Recognition of an Immunity Protein 63 Domain by an Antibody Fv

A surface that mixes carboxylates with exposed aromatic and aliphatic side chains sets a binder a double problem: it must cover the nonpolar patches while compensating the charges that lose water beside them. Such a site, on an Immunity protein 63 domain-containing protein from Flavobacteriaceae, was the target of an antibody Fv. All structures and binding effects described here were predicted by computation, and none was measured.

Target sequence: MDILEIEKIIKNFSDLSFIGLSFKLPVYTEGDFYIIGVDYEDKIGVNHSNHSVYSLSESILFINSSLNQLLDCLLFFTKNFDFQEEYSDTLRSEKLKTIKSHFLKIDTPCLDSNTWWSYILEQVEEGIL

Starting Fv: VH: EVQLVQSGAEVKKPGASVKVSCKASGYPFIFQAMHWVRQAPGQGLEWIGGINPRFGKAFYRRKFQGRVTMTADTSTSTVYMELSSLRSEDTAVYYCARLDVSFGSMDYWGQGTLVTVSS VL: DVQVTQSPSSLSASVGDRVTITCRSSESIEDSDDSNGLSWYLHKPGKAPQLLIYEISTLASGVPDRFSGSGSGTDFTLTISSLQPEDFATYYCQQKRNGIRTFGQGTKVEIK

Structure prediction before any mutation:
């Protein structure tokens, strides 16, 4: 997967709003990563060797095993969870179960401990989303 | 190492507002929550509420709803708590605390900010 | 809101004593998806509170193993197996339920 192929993919999702994550063009190389966007102040990179997606801050934080799996997870999350809604605890728990079940089918490693998605879904579980 | 540094002591009159800051360092700010707890003289700990800095979404104990506002500035890793319509009963030490979302616990605490409300 | 009551409100003890503090909540934590929401904190005058135990029985980092937590449902216990000079403080349990966090009124452990 090269820069042009990555740019084609993320260009199609430029309008998606992802809880602070946004894709940025142009894609450029920095160290072992293609930089494809940001999550607030953290760069989002695709590793050259394994093609996995990481959040790059003071530590490297795994997000998804591939860019396409990241996009599938982001689209499913935004379709099934709205940050502007106030959910009852019961409804929030049901949505969380649905999201986790689907994420495990898309990309099992994305819900390992200490991943980008694991922190986000723990925030949903705490009820402060 | 995780550090939470709060703004200095405040003296206020009844009816005024106070805004306390809490600057975080040593961890990825947008991945944890920040909660506020106070202790009035001779009293126990009282939870006020919390904020998720990633989403800018706060929630408050019902007692404080309408008088408290929590905000976050991700560019400076700082959380603010503003309490309005102050009463003498609001005299307390106000603590910020990082909530570790994996364990649901307040594992690191700021040094506290004394807010005194007197006429 | 959940009500949380600690017992005793205060106690006097000597170094080396076994100390037991109980925490009772008005609602069980077992019927919520955020059910691991009982923690214990230590607070000394002039200091910030310190996390001792989270998720009922798990020691926080750096907390000595003389502290232990147990319980289920509505009844929880903090035990200090052999009280040390640095353990004289006020202890609080804290329950989380439905996004709301409630502290007990505290238990002051004083030197005899």
């Amino acid at each position: 997967m090269d820069i042009l192929e990555i740019e084609k993919i993320i260009k199609n999702f430029s309008d998606l709003s992802f809880i602070g994550l946004s894709f940025k063009l142009p894609v450029y190389t920095e160290g072992d990563f293609y930089i494809i966007g940001v999550d607030y102040e953290d760069k989002i990179g695709v590793n050259h060797s394994n093609h996995s997606v990481y959040s790059l801050s003071e530590s490297i934080l795994f997000i998804n095993s591939s860019l396409n799996q990241l996009l599938d997870c982001l689209l499913f999350f935004t379709k099934n969870f709205d940050f502007q809604e106030e959910y009852s605890d019961t409804l929030r728990s049901e949505k969380l179960k649905t999201i986790k079940s689907h994420f495990l089918k898309i990309d099992t490693p994305c819900l390992d401990s200490n991943t980008w998605w694991s922190y986000i879904l723990e925030q949903v579980e705490e009820g402060i989303l | 190492e995780v550090q939470l540094v709060q703004s200095g002591a405040e003296v206020k009159k009844p009816g005024a507002s106070v805004k306390v800051s809490c600057k975080a360092s040593g961890y990825p700010f947008i991945f944890q929550a920040m909660h506020w707890v106070r202790q009035a003289p001779g009293q126990g700990l009282e939870w006020i509420g919390g904020i998720n800095p990633r989403f800018g979404k706060a929630f408050y104990r019902r007692k404080f709803q309408g008088r408290v506002t929590m905000t976050a500035d991700t560019s400076t890793s700082t959380v603010y708590m503003e309490l309005s319509s102050l009463r003498s009963e609001d005299t307390a030490v106000y603590y910020c605390a990082r909530l570790d979302v994996s364990f649901g616990s307040m594992d690191y605490w700021g040094q506290g900010t004394l807010v005194t409300v007197s006429s | 809101d959940v009500q949380v009551t600690q017992s005793p409100s205060s106690l006097s003890a000597s170094v080396g004593d076994r100390v037991t503090i109980t925490c009772r909540s008005s609602e069980s934590i077992e019927d919520s998806d955020d059910s691991n929401g009982l923690s214990w904190y230590l607070h000394k005058p002039g200091k910030a509170p310190q996390l001792l135990i989270y998720e009922i029985s798990t020691l926080a980092s750096g907390v000595p193993d003389r502290f232990s937590g147990s319980g289920s449902g509505t009844d929880f216990t903090l035990t200090i197996s052999s009280l040390q000079p640095e353990d004289f403080a006020t202890y609080y349990c804290q329950q989380k339920r439905n996004g709301i966090r409630t502290f007990g009124q505290g238990t002051k452990v004083e030197i005899k």

Heavy- and light-chain residues carry the prefixes H: and L:, and target residues carry none. Numbering is sequential along each chain and follows no antibody scheme. Each variant was made from, and compared with, the best design at that point, called the parent.

Variant 1. The substitution H:K57H replaced a CDR-H2 lysine that rested against Leu129. Predicted binding was reduced, and the parent was kept. The complex could not be modelled reliably, so no contacts were available to explain the loss.

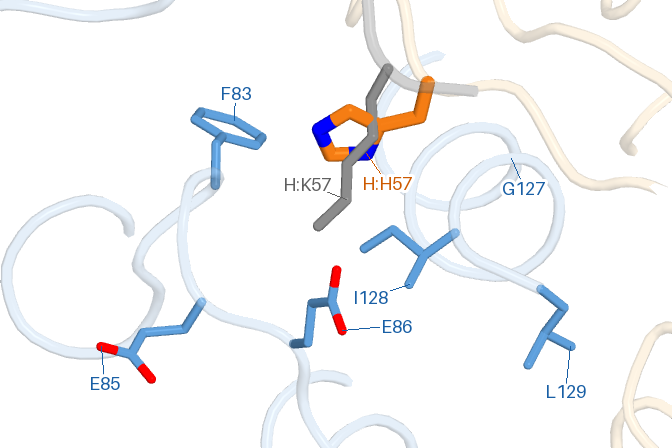
H:K57H near Gly127, Ile128 and Leu129, with the old side chain gray, the new one orange and target residues blue. In every panel, a dashed line is a polar contact in that particular model; the text counts only contacts that most of the models share.

Variant 2. H:P28R/L99Q changed a CDR-H1 proline with no persistent contact and a CDR-H3 leucine lying against Glu126. Predicted affinity was much higher, and this variant became the parent. H:Arg28 formed a salt bridge with Asp42, hydrogen-bonded to the backbones and side chains of Ser55 and Ser59, and leaned on Leu61, while H:Gln99 hydrogen-bonded to Glu126. Both plausibly helped by supplying donors to an oxygen-rich surface, although this variant could not separate their shares.

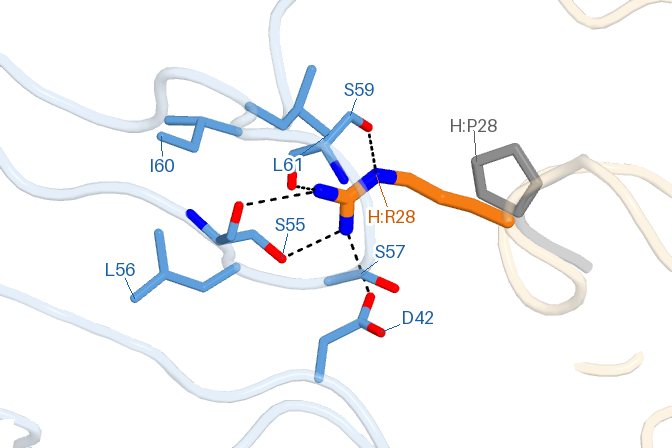
H:P28R with Asp42, Ser55, Ser59 and Leu61.

Variant 3. H:R28Y/L:D34F exchanged that arginine, the partner of Asp42 and the serines, together with a CDR-L1 aspartate close to the like-charged Glu125. Predicted binding was essentially unchanged, and neither substitution was adopted. H:Tyr28 retained contacts with Ser59 and Leu61, and L:Phe34 lay against Glu122 and Glu125. Either tyrosine was an adequate replacement, or the light-chain change offset the lost salt bridge.

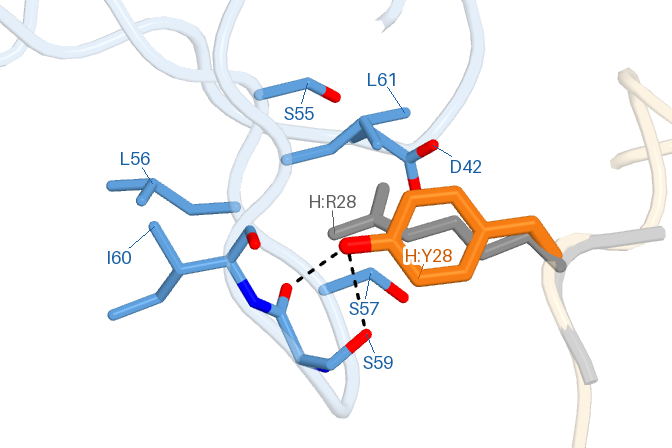
H:R28Y with Asp42, Ser55, Ser59 and Leu61.

Variant 4. H:R54N/K57S altered two basic residues of CDR-H2. H:Arg54 had paired with Asp39, hydrogen-bonded to the Ile19 backbone and touched Tyr40, Ile120 and Leu129; H:Lys57 had lain along Ile128 and Leu129, bonding to the latter's backbone. The variant was expected to be a much weaker binder and was discarded. No dependable binding geometry emerged, but two short, neutral residues would presumably lack both the reach and the charge for those interactions.

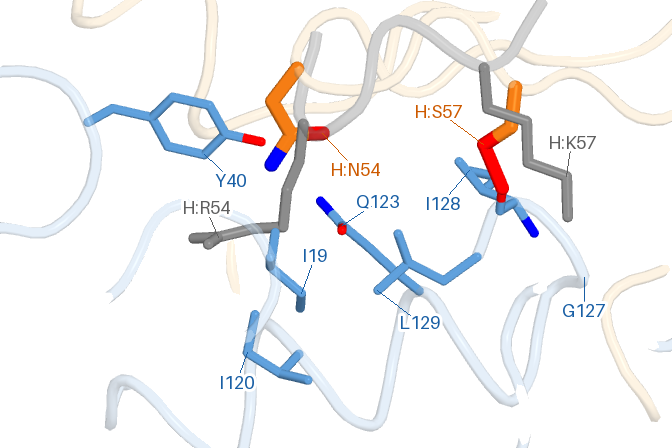
H:R54N/K57S with Ile19, Tyr40, Ile120, Ile128 and Leu129.

Variant 5. In H:F59V/S102M, the outgoing CDR-H2 phenylalanine had covered Ile128, whereas the CDR-H3 serine had only grazed Glu122. Predicted binding was sharply reduced, so the parent stood. H:Val59 still reached Ile128 and H:Met102 met Asn114, but H:Arg28 lost a hydrogen bond to Ser55. Poorer coverage by valine, or a shift forced by the longer methionine, may have been responsible.

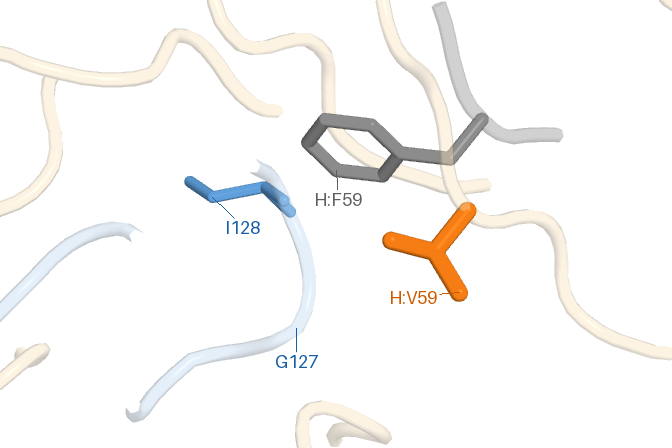
H:F59V beside Gly127 and Ile128.

Variant 6. L:S35K/R101Y replaced a CDR-L1 serine touching Glu125 and Glu126 and a CDR-L3 arginine salt-bridged to Glu126. Predicted affinity was lower, and the pair was dropped. L:Lys35 found no lasting partner, and L:Tyr101 merely brushed Leu129. The lost ion pair was a likely cause, apparently not made good by an unpaired positive charge elsewhere.

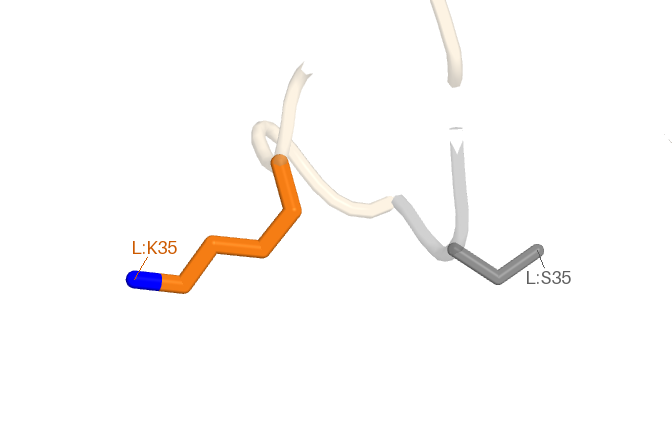
L:S35K, with the old binder laid onto the new pose and no target residue near enough to draw.

Variant 7. H:Q99V acted alone on the glutamine that hydrogen-bonded to Glu126. It was expected to reduce affinity greatly, and glutamine was retained. H:Val99 made no sustained contact, and the bond from H:Asn52 to Gln123 also disappeared. The position seemed to call for a side chain long and polar enough to engage the carboxylate.

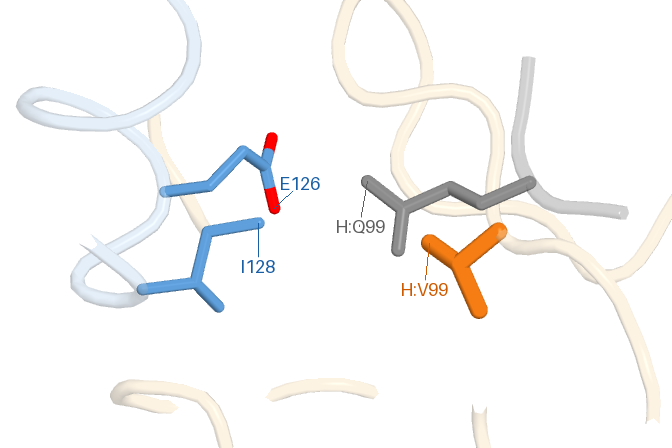
H:Q99V with Glu126 and Ile128.

Variant 8. H:V101E/L:N98T changed a CDR-H3 valine resting on Tyr119 and a CDR-L3 asparagine in marginal contact with Asp89. The result was expected to be a weaker binder and was set aside. H:Glu101 kept the Tyr119 contact and added a hydrogen bond to it, while L:Thr98 made only glancing contacts. Bringing another carboxylate to an acidic helix may have cost more than that bond returned, though the threonine could also have contributed.

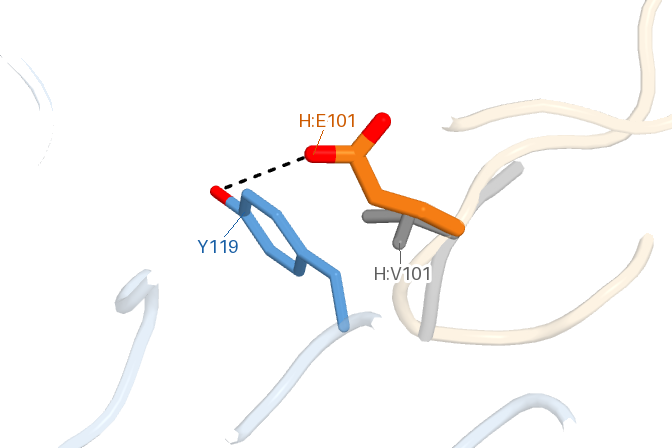
H:V101E beside Tyr119.

Variant 9. H:I30L/L:G99A involved a CDR-H1 isoleucine lying against Asp39 and Tyr40 and a CDR-L3 glycine without a stable contact. Predicted binding was improved, and both substitutions passed into the new parent. H:Leu30 kept the same neighbours, L:Ala99 made a backbone-to-backbone hydrogen bond with Glu126, and H:Lys57 gained a bond to the Gly127 backbone. Alanine, being less flexible than glycine, may have steadied the loop, but its effect was not isolated.

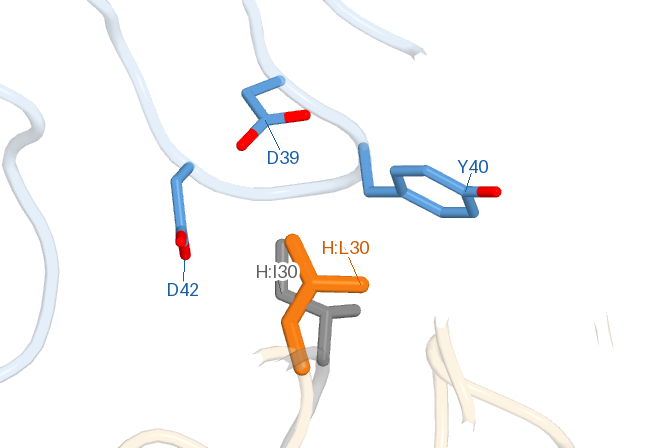
H:I30L with Asp39, Tyr40 and Asp42.

Variant 10. L:A99R put arginine in place of the alanine whose backbone bonded to Glu126. Predicted affinity was far lower, and alanine stayed. L:Arg99 reached Ile128 and the Gly127 backbone, but gave up the Glu126 bond and came near Arg92. Repulsion probably compounded the lost bond, since even an acidic target has locally positive spots.

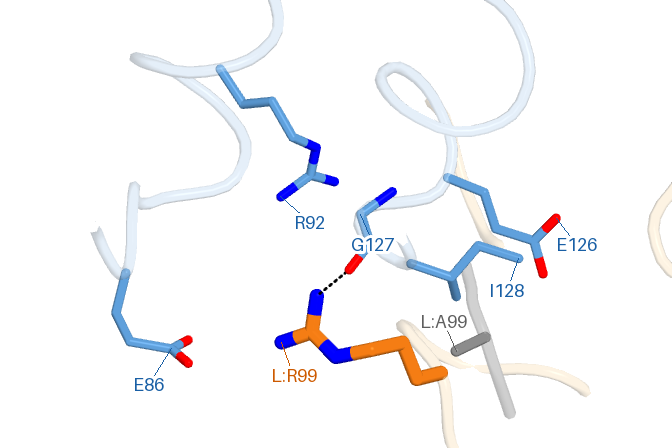
L:A99R with Arg92, Glu126, Gly127 and Ile128.

Variant 11. H:N52H replaced the CDR-H2 asparagine that hydrogen-bonded to both Gln123 and the Ile128 backbone. Predicted binding was greatly reduced, leaving the parent in place. Histidine preserved the Gln123 bond but only pressed against Ile128, and neighbouring H:Arg54 and H:Lys57 lost contacts. The ring apparently could not reproduce the amide's bridging geometry.

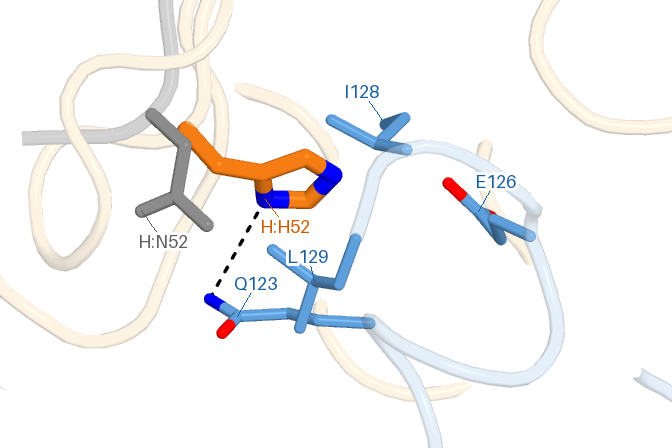
H:N52H with Gln123, Glu126, Ile128 and Leu129.

Variant 12. H:N52D/S102N changed the same bridging asparagine, along with the serine that skimmed Asn114 and Glu122. A much weaker binder was predicted, and it was not carried forward. H:Asp52 held Gln123 but lost the Ile128 backbone bond, H:Arg54 lost its bond to Ile19, and H:Asn102 remained peripheral. Aspartate matches asparagine in size but lacks its donor group. Although position 102 changed too, the loss shared with histidine suggested that the Ile128 bond mattered.

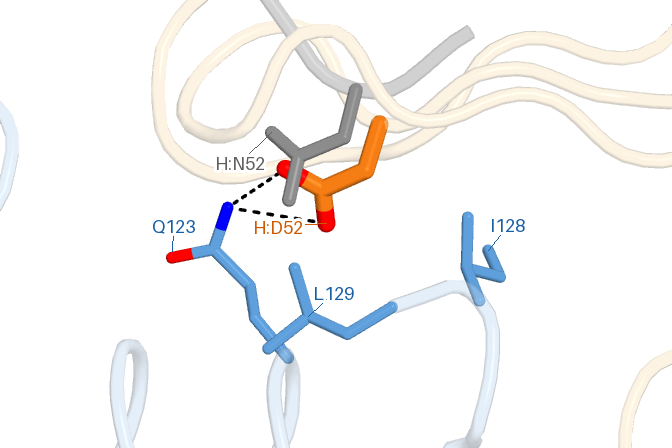
H:N52D with Gln123, Ile128 and Leu129.

Variant 13. H:R54N/S102R exchanged the arginine engaging Asp39 and Ile19 and introduced another at the serine bordering Asn114 and Glu122. The combination was expected to reduce affinity severely and was rejected. Its placement on the target was too uncertain to assign contacts. Because net charge was conserved, the location of the arginine probably mattered, although H:R54N was never tested alone.

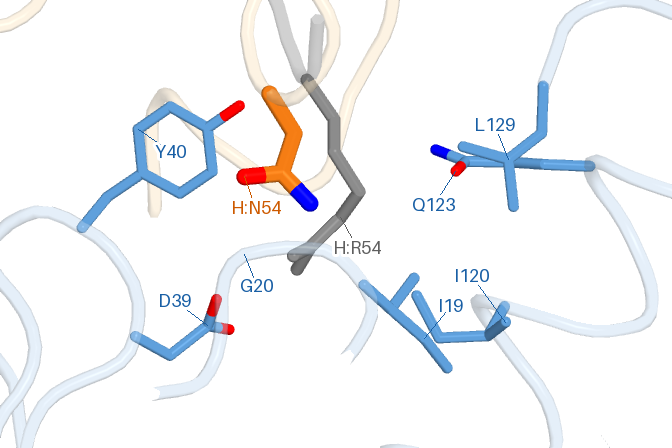
H:R54N, with the variant laid onto the earlier design's pose, among Ile19, Asp39, Tyr40, Ile120 and Leu129.

Variant 14. H:F55E replaced a CDR-H2 phenylalanine that contacted Ile19, Phe83 and Leu129 and bonded through its backbone to Tyr40. Predicted affinity was higher, and the substitution was kept. H:Glu55 gave up Phe83 and Leu129, retained Ile19 and the backbone bond, and added a side-chain hydrogen bond to Tyr40; H:Arg54 also settled against Ile19. A specific polar partner seemingly outweighed both the lost nonpolar contact and the added negative charge.

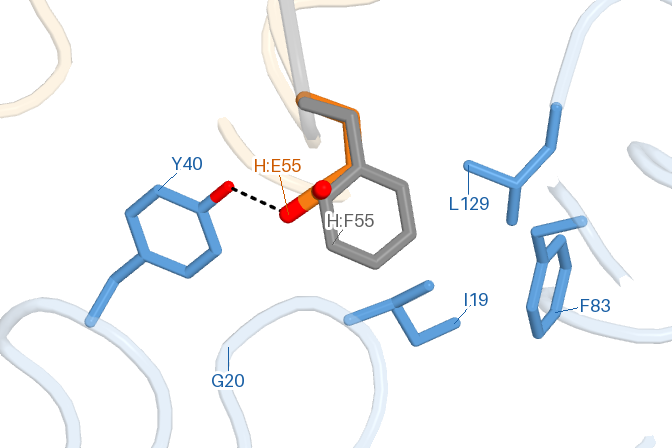
H:F55E with Ile19, Tyr40, Phe83 and Leu129.

Variant 14 was the best design overall. It carried H:P28R/I30L/F55E/L99Q and L:G99A and was expected to be a much stronger binder than the starting Fv, with an interface modelled with confidence.

Final Fv: VH: EVQLVQSGAEVKKPGASVKVSCKASGYRFLFQAMHWVRQAPGQGLEWIGGINPREGKAFYRRKFQGRVTMTADTSTSTVYMELSSLRSEDTAVYYCARQDVSFGSMDYWGQGTLVTVSS VL: DVQVTQSPSSLSASVGDRVTITCRSSESIEDSDDSNGLSWYLHKPGKAPQLLIYEISTLASGVPDRFSGSGSGTDFTLTISSLQPEDFATYYCQQKRNAIRTFGQGTKVEIK

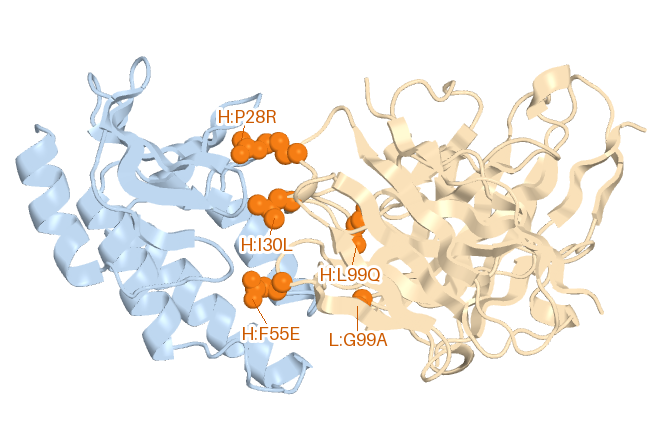
The whole final complex, with the target pale blue, the binder pale orange and side chains that differ from the start as orange spheres.

Taken together, the predictions favored well-placed polar groups around a set of nonpolar contacts. Glu126 was a focus, met by H:Gln99, L:Arg101 and the backbone of the small L:Ala99. Asp39 paired with H:Arg54 and Asp42 with H:Arg28, although tyrosine at H:28 was tolerated alongside a second substitution. In CDR-H2, the preferred residues included an amide at H:52, bridging Gln123 and Ile128, and a glutamate at H:55, bonding to Tyr40. Nonpolar contact came from H:Leu30 on Tyr40, the unvaried H:Phe31 on Leu61, Trp116 and Tyr119, H:Val101 on Tyr119, and H:Phe59 and the long H:Lys57 on Ile128. The predictions disfavored histidine at H:52 or H:57, valine at H:99, and arginine at L:99 near Arg92. With less certainty, because the substitutions came in pairs, they also argued against removing H:Arg54 or L:Arg101, shrinking H:Phe59, or placing an acid at H:52 or H:101. A charged residue's immediate partners appeared to be a better guide than the target's overall acidity.